Client: The target is a DUF1878 domain-containing protein from Bacillaceae: METIEERVERLEFYNELTVKSIDLSAYPFYALIMENKLTEEEMQETEELCTRLAKKYEVMQEEGFVHYTALLIEFAGMLTPKLKPRQAIMALRDQDLFLPLMKKLYELSLTYE

The starting nanobody is: EVQLVESGGGLVQAGGSLRLFCAASGFTNHPYIDSWLRQAPGKRREWVALIDVEGYLFYADSVKDRFTISRDNAKNTVSLQMNSLKPEDTAIYFCARLDFIKTPRERYLILYWGQGTQVTVSS

Modelled complex:
Amino acid sequence: METIEERVERLEFYNELTVKSIDLSAYPFYALIMENKLTEEEMQETEELCTRLAKKYEVMQEEGFVHYTALLIEFAGMLTPKLKPRQAIMALRDQDLFLPLMKKLYELSLTYE
Amino acid sequence: EVQLVESGGGLVQAGGSLRLFCAASGFTNHPYIDSWLRQAPGKRREWVALIDVEGYLFYADSVKDRFTISRDNAKNTVSLQMNSLKPEDTAIYFCARLDFIKTPRERYLILYWGQGTQVTVSS
Repeated sequence: METIEERVERLEFYNELTVKSIDLSAYPFYALIMENKLTEEEMQETEELCTRLAKKYEVMQEEGFVHYTALLIEFAGMLTPKLKPRQAIMALRDQDLFLPLMKKLYELSLTYE
Repeated sequence: EVQLVESGGGLVQAGGSLRLFCAASGFTNHPYIDSWLRQAPGKRREWVALIDVEGYLFYADSVKDRFTISRDNAKNTVSLQMNSLKPEDTAIYFCARLDFIKTPRERYLILYWGQGTQVTVSS
């Protein structure tokens, strides 16, 4: 009969095999989640944040805003401290998640170089 | 080491005014985006005002025309003048500074935070 610890070890081993078998370069956001040990709740909070900001971005565009810097401040300030903001922006963009927003945030992150 | 320290919070009656200060130390001399955010009890943190690297000012709709952000680069301070305060302005106010760091290998965004200062507006 498998103990809880033996089950965890087996599942961790299977997870390692699964990760080796897939091309994580196509899933940089999921790779970032795993590398930084985000919980499912933290991932959901990140997705909820991006959803809210994507809607705000859409409204701002409709209202004719020309400066979107507040979106970057809100993203960086609300993002889980487990993730670095620029890494998260690039990972989400490169996985085609929230793409209009992530392209704008990425552009803003370059403007002040 | 870099540090942001807020001050000027306190208790004020509705309709009153407060001025918050944020002292920045240890930062190198290059452009930053400076901002104020706040978090009311049981609410998500929200941005209040910012000054971008070019000096343009932006405000949340809820504080527009009542709050004024300013920056004094000679004193390394950022201020928030808050007028016509309402009970709904009650929150912990945070100074935040966004830094755009470029190294030969990497580019980073780092948002530095202060400890926060409590503002309480009584009705």

Consultant: Every structure and binding outcome here comes from computational prediction, and none has been measured.

Client: Numbering sequentially along each chain, what does the binder swap Ile33Phe do?

Consultant: Predicted binding is reduced. In CDR1, Ile33 rests against the target's Thr69, Ile73 and Tyr112, whereas the mutant cannot be placed reliably. The ring may be too bulky for that space.

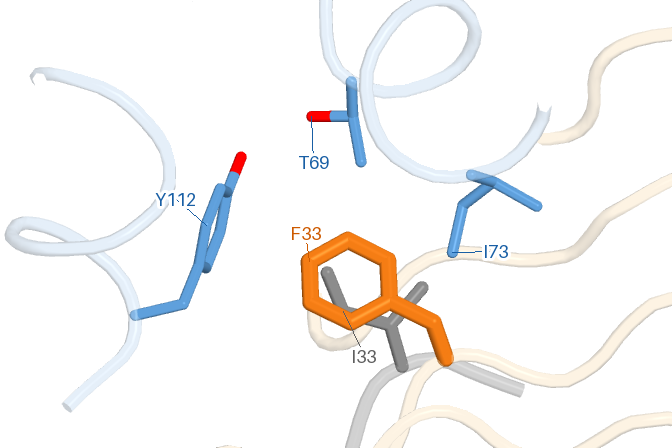
Ile33Phe is shown with the old side chain in gray, the new one in orange, and target residues Thr69, Ile73 and Tyr112 in blue. Each close-up shows one of several predicted models, with close polar atoms joined by dashes; the text follows the consensus of the predictions, so the two can differ.

Client: What about Leu111Met, in CDR3?

Consultant: Predicted binding is improved, and this mutant becomes the parent sequence. Leucine touches only the target's Ala76, while methionine also reaches Ile73 and Gly77, so its longer, flexible chain probably follows that helix more closely. Binder Pro31 and Arg45 also pick up contacts with target Tyr112 and Met78, respectively.

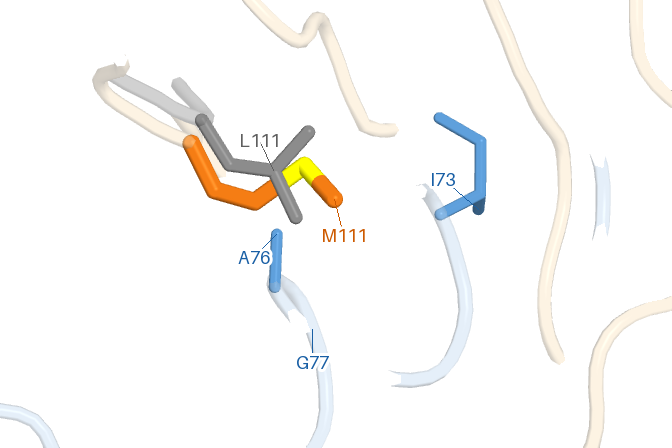
Leu111Met is shown beside target Ile73, Ala76 and Gly77.

Client: How does Leu109Arg fare in the same loop?

Consultant: It greatly reduces predicted binding, so leucine stays. Leu109 lies against the target's Leu72 and Pro85, and with arginine no dependable binding arrangement emerges. Pressing a charged group onto that nonpolar patch is likely to be costly.

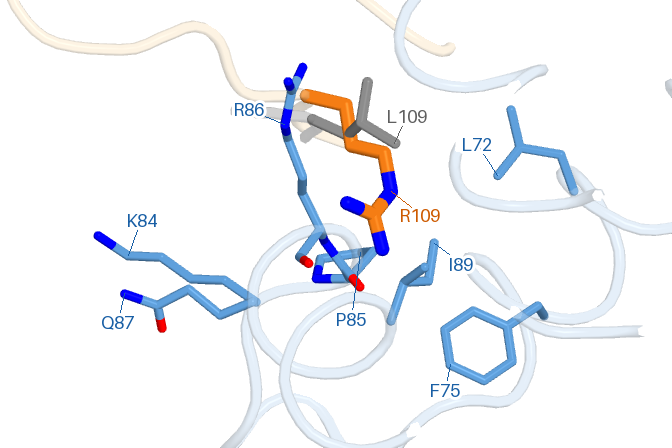
The Leu109Arg mutant is laid onto the parent's pose, near target residues including Leu72, Pro85 and Arg86.

Client: And Val53Asp, in CDR2?

Consultant: This mutant has reduced predicted binding and is set aside. Both side chains touch the target's Tyr112, so no lost contact explains the result. Possibly a carboxylate, which prefers water, is a poorer neighbor for the aromatic ring than valine.

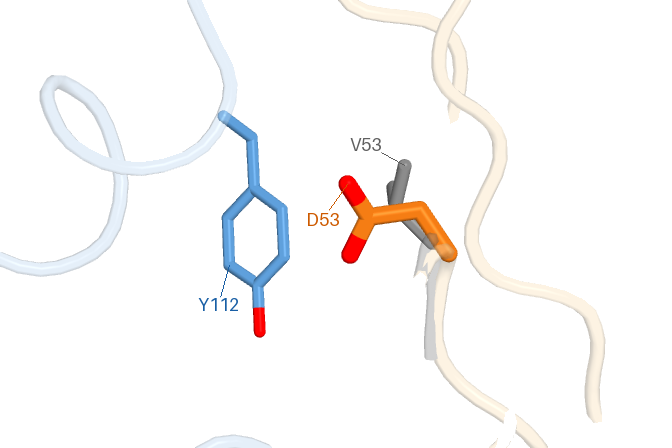
Val53Asp is shown next to target Tyr112.

Client: What happens with Phe100Leu?

Consultant: Predicted binding is sharply reduced. Phe100, in CDR3, spans the target's Leu72, Ser109 and Tyr112, and the mutant's placement is uncertain. Leucine is also hydrophobic, which suggests that the ring's size and flat shape matter here.

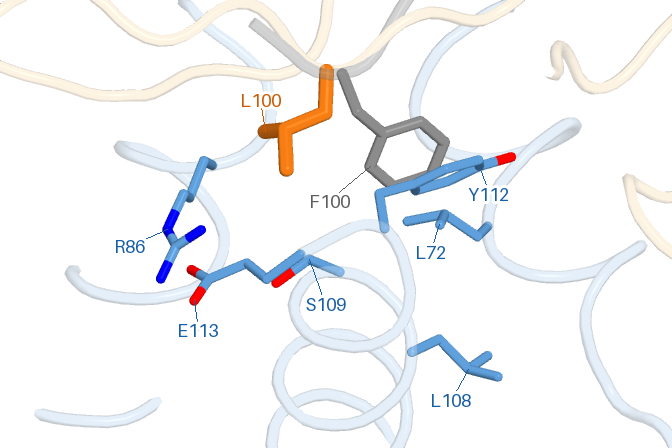
Phe100Leu is shown among target residues including Leu72, Ser109 and Tyr112.

Client: What does Leu98Ile do?

Consultant: It reduces predicted binding. From CDR3, Leu98 meets both Leu72 and Ile73 on the target, but isoleucine keeps only Ile73. The two side chains are the same size, so branching closer to the backbone seems to spoil the fit.

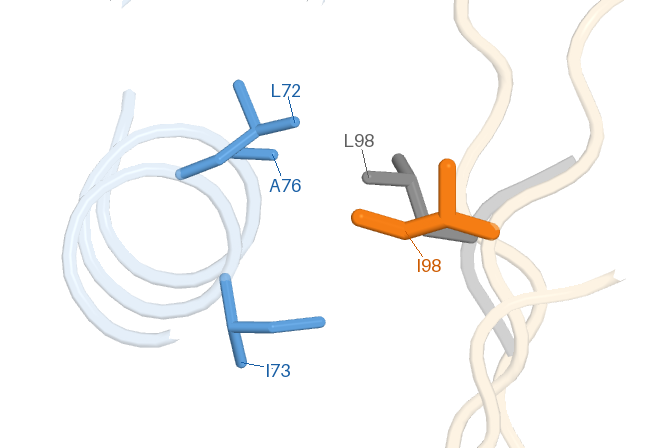
Leu98Ile is shown with target Leu72, Ile73 and Ala76.

Client: And Leu98Phe at that position?

Consultant: Here predicted binding is greatly reduced, and the parent sequence keeps Leu98. Where leucine fits against target Leu72 and Ile73, phenylalanine leaves no convincing complex. Together with the isoleucine result, this suggests a snug site that selects for shape as well as hydrophobicity.

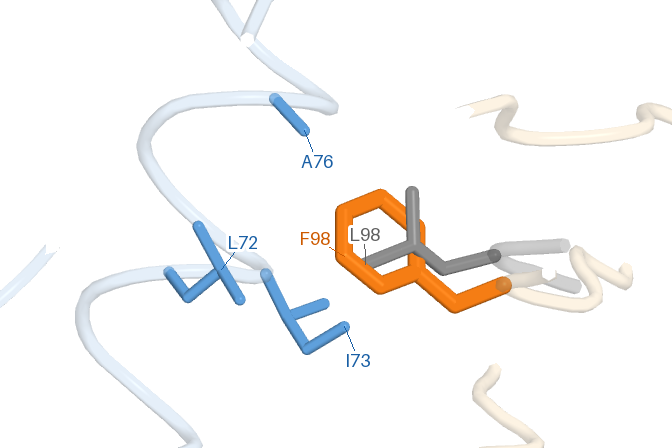
Leu98Phe is shown with target Leu72, Ile73 and Ala76.

Client: How about Arg107Leu, in CDR3?

Consultant: Predicted binding is reduced. Arginine forms a salt bridge with the target's Glu113, which leucine exchanges for contacts with Leu72 and Ser109. The binder also shifts, making new contacts around target His67 and Ile73 while losing others at Tyr112 and Met78. The added packing apparently does not repay those losses.

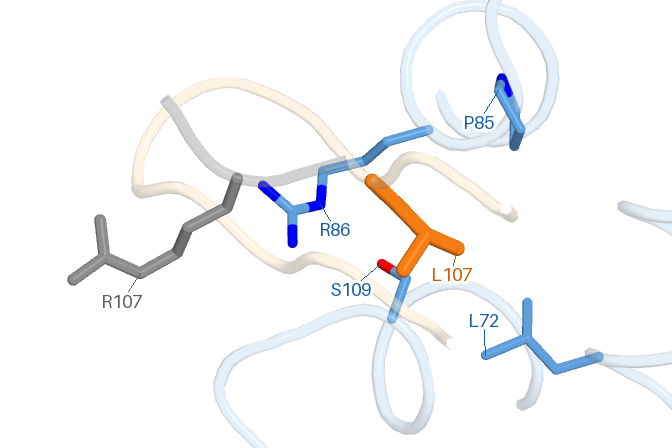
Arg107Leu is shown with the old binder laid onto the new pose, near target Leu72, Pro85, Arg86 and Ser109.

Client: What comes of Phe58Asp, in CDR2?

Consultant: It improves predicted binding and joins Met111 in the parent sequence. Phenylalanine leans on the target's His67, whereas aspartate only grazes Ala70. Binder Tyr56 now meets target His67 and binder Trp47 reaches target Ile73, although the contacts gained earlier by binder Pro31 and Arg45 disappear. Removing the ring may let its neighbors settle better, since aspartate itself makes so little contact.

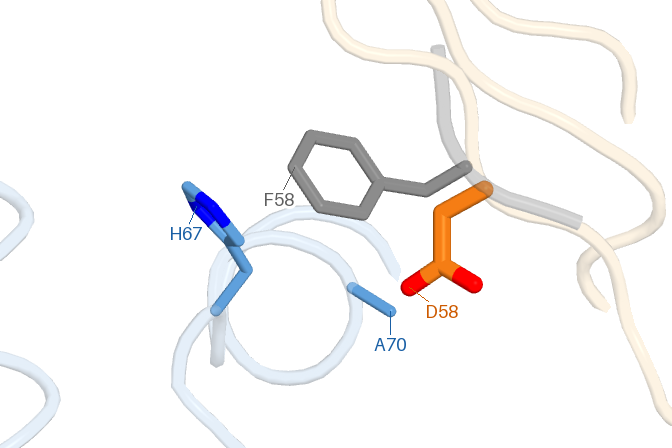
Phe58Asp is shown beside target His67 and Ala70.

Client: And Ile110Gln, in CDR3?

Consultant: Predicted binding is improved, so Gln110 is carried forward. Neither residue makes lasting contact with the target. Elsewhere, binder Pro31 regains target Tyr112, while binder Arg107 and Met111 lose touch with target Arg86 and Ile73, respectively. These changes do not explain the gain, though a polar side chain may suit a position that probably faces water.

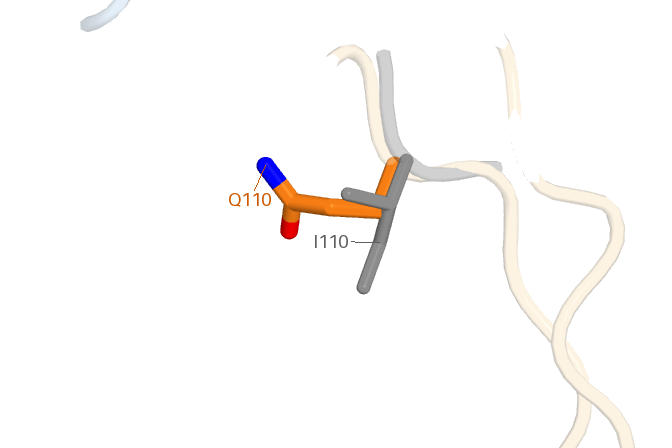
Ile110Gln is shown with no target residue close enough to be drawn.

Client: What does Ser35Trp + Leu109Trp give?

Consultant: Strongly reduced predicted binding, and neither swap is kept. In the parent sequence, Ser35 in CDR1 just brushes target Ile73, and Leu109 nestles against target Leu72, Pro85 and Ser109. With both tryptophans, the binder has no trustworthy position on the target. Crowding is plausible, but either swap or both could be responsible.

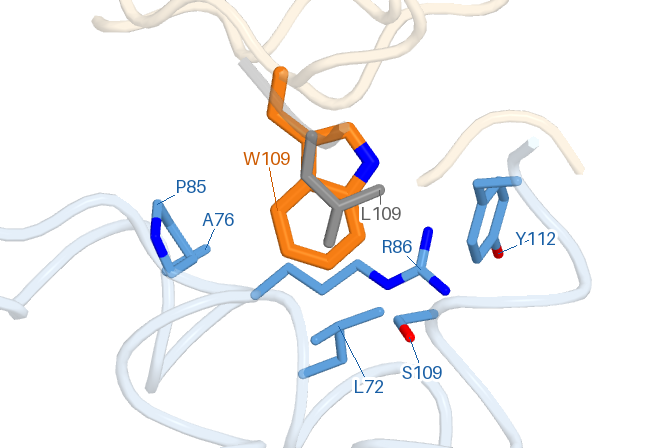
Leu109Trp is shown among target residues including Leu72, Pro85 and Ser109.

Client: How does Tyr56Arg compare with the parent sequence?

Consultant: Its predicted binding is reduced. At this CDR2 position, arginine retains tyrosine's contact with target His67 and adds a hydrogen bond to target Thr69, so the contacts alone do not account for the drop. Perhaps an aromatic ring suits the histidine better than a flexible, charged chain does.

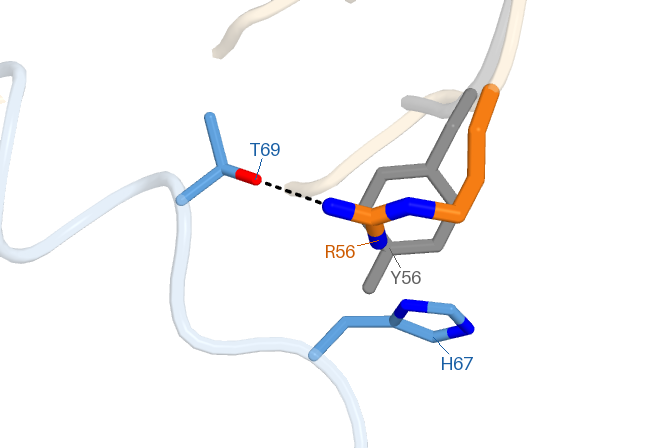
Tyr56Arg is shown with target His67 and Thr69.

Client: What about Val53Tyr + Asp99Leu?

Consultant: The pair improves predicted binding, and both enter the parent sequence. Tyr53 keeps valine's packing against target Tyr112 and adds a backbone hydrogen bond with it. Position 99, in CDR3, has no consistent target contact before or after. Binder Leu98 also reaches target Ala76, and binder Glu106 forms a salt bridge with target Lys84. The benefit could come from the tyrosine, from an adjustment of CDR3, or from both.

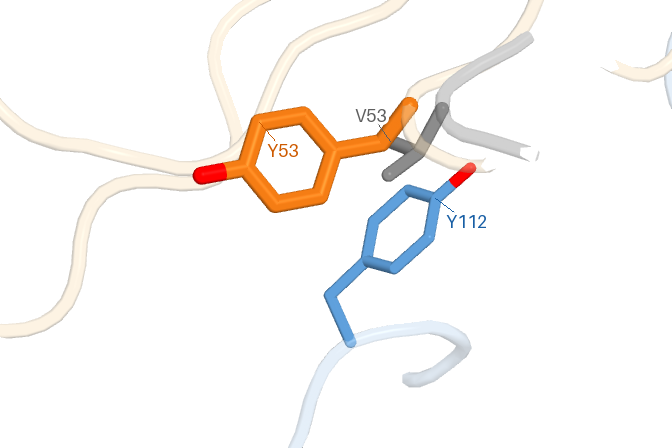
Val53Tyr is shown next to target Tyr112.

Client: What is the effect of Arg107Glu?

Consultant: Predicted binding is reduced, so arginine stays. Glutamate gains a salt bridge with the target's Arg86, but gives up the one with Glu113 and puts a negative charge near that residue. Target Tyr112 also loses its contact with binder Ile33 and its hydrogen bond with binder Tyr53. As with the leucine swap, pairing with Glu113 appears more valuable than what replaces it.

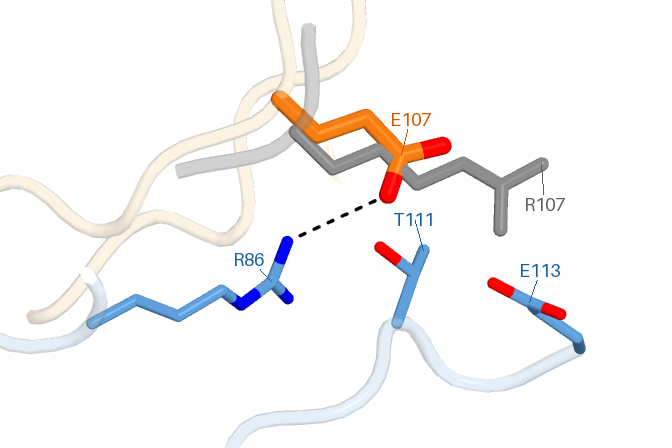
Arg107Glu is shown with target Arg86, Thr111 and Glu113.

Client: And Tyr53Arg + Met111Leu?

Consultant: That mutant's predicted binding is greatly reduced. Arg53 loses tyrosine's packing and hydrogen bond with target Tyr112, while Leu111 touches target Ala76 just as methionine does. Binder Pro31 and Leu98 lose target Tyr112 and Ala76, respectively, and binder Phe100 trades target Ser109 for Glu113. This mutant alone cannot show how much each swap costs.

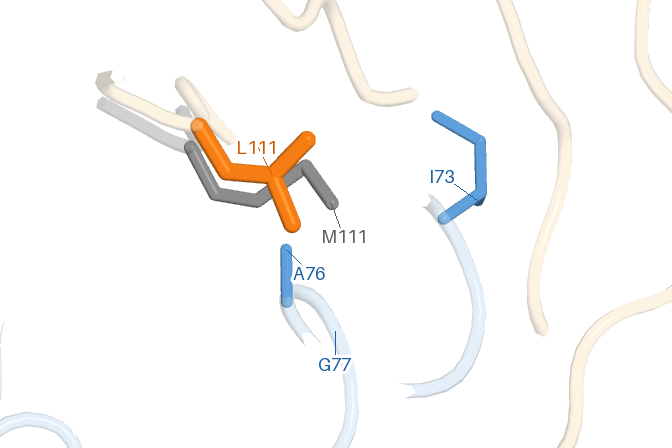
Met111Leu is shown beside target Ile73, Ala76 and Gly77.

Client: What does Tyr53Arg do on its own?

Consultant: It reduces predicted binding, though less than the pair does. Arginine abandons target Tyr112 and only skims Glu113, and binder Leu109 loses contact with target Ser109. Both charged replacements at position 53 fare poorly, which suggests that Tyr112 prefers an uncharged partner there. The larger drop with Met111Leu included also supports a contribution from methionine.

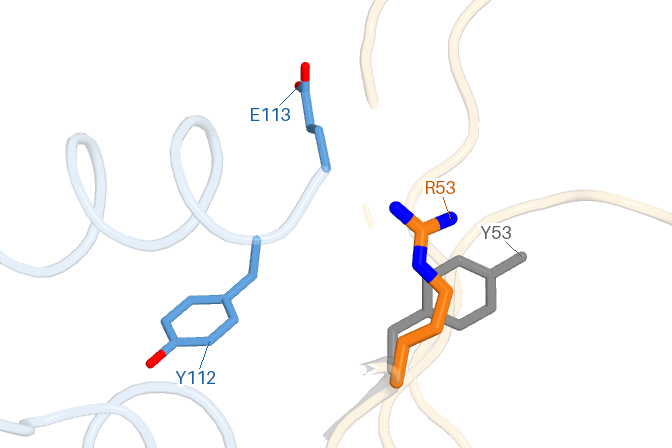
Tyr53Arg is shown with target Tyr112 and Glu113.

Client: Which sequence comes out best overall?

Consultant: The one carrying Val53Tyr + Phe58Asp + Asp99Leu + Ile110Gln + Leu111Met. Its predicted binding is greatly improved over the start, and its interface is modelled with confidence. Its sequence is: EVQLVESGGGLVQAGGSLRLFCAASGFTNHPYIDSWLRQAPGKRREWVALIDYEGYLDYADSVKDRFTISRDNAKNTVSLQMNSLKPEDTAIYFCARLLFIKTPRERYLQMYWGQGTQVTVSS

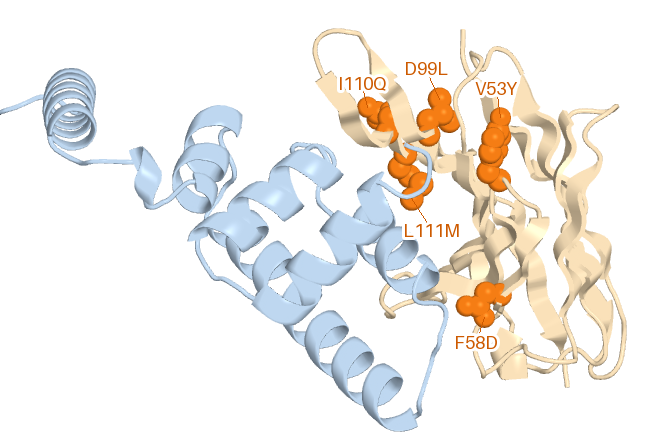
The whole final complex is shown with the target in pale blue, the binder in pale orange, and side chains that differ from the start as orange spheres.

Client: So what does this target want from a binder?

Consultant: The predictions favor closely fitted hydrophobic side chains along the target helix bearing Leu72, Ile73 and Ala76. The binder supplies Ile33, Leu98, Phe100, Leu109 and Met111. Its Trp47, Leu50 and Trp113 line the same helix, though no swap tests them.

Around target Tyr112, they favor uncharged packing from binder Pro31, Ile33, Phe100 and Tyr53, with the caveat that tyrosine's advantage over valine is seen only alongside Leu99. They also favor binder Arg107 opposite target Glu113, and binder Tyr56 beside target His67. At binder positions 58 and 110, the polar aspartate and glutamine are preferred to the original hydrophobic residues, despite making little or no contact.

The binder changes to avoid, on these predictions, are phenylalanine at 33 or 98, isoleucine at 98, a smaller side chain at 100, charge at 53, arginine at 56 or 109, and tryptophans at 35 and 109 together. An added hydrogen bond or salt bridge does not guarantee improved predicted binding, so weigh each against the packing and charge pairing it displaces.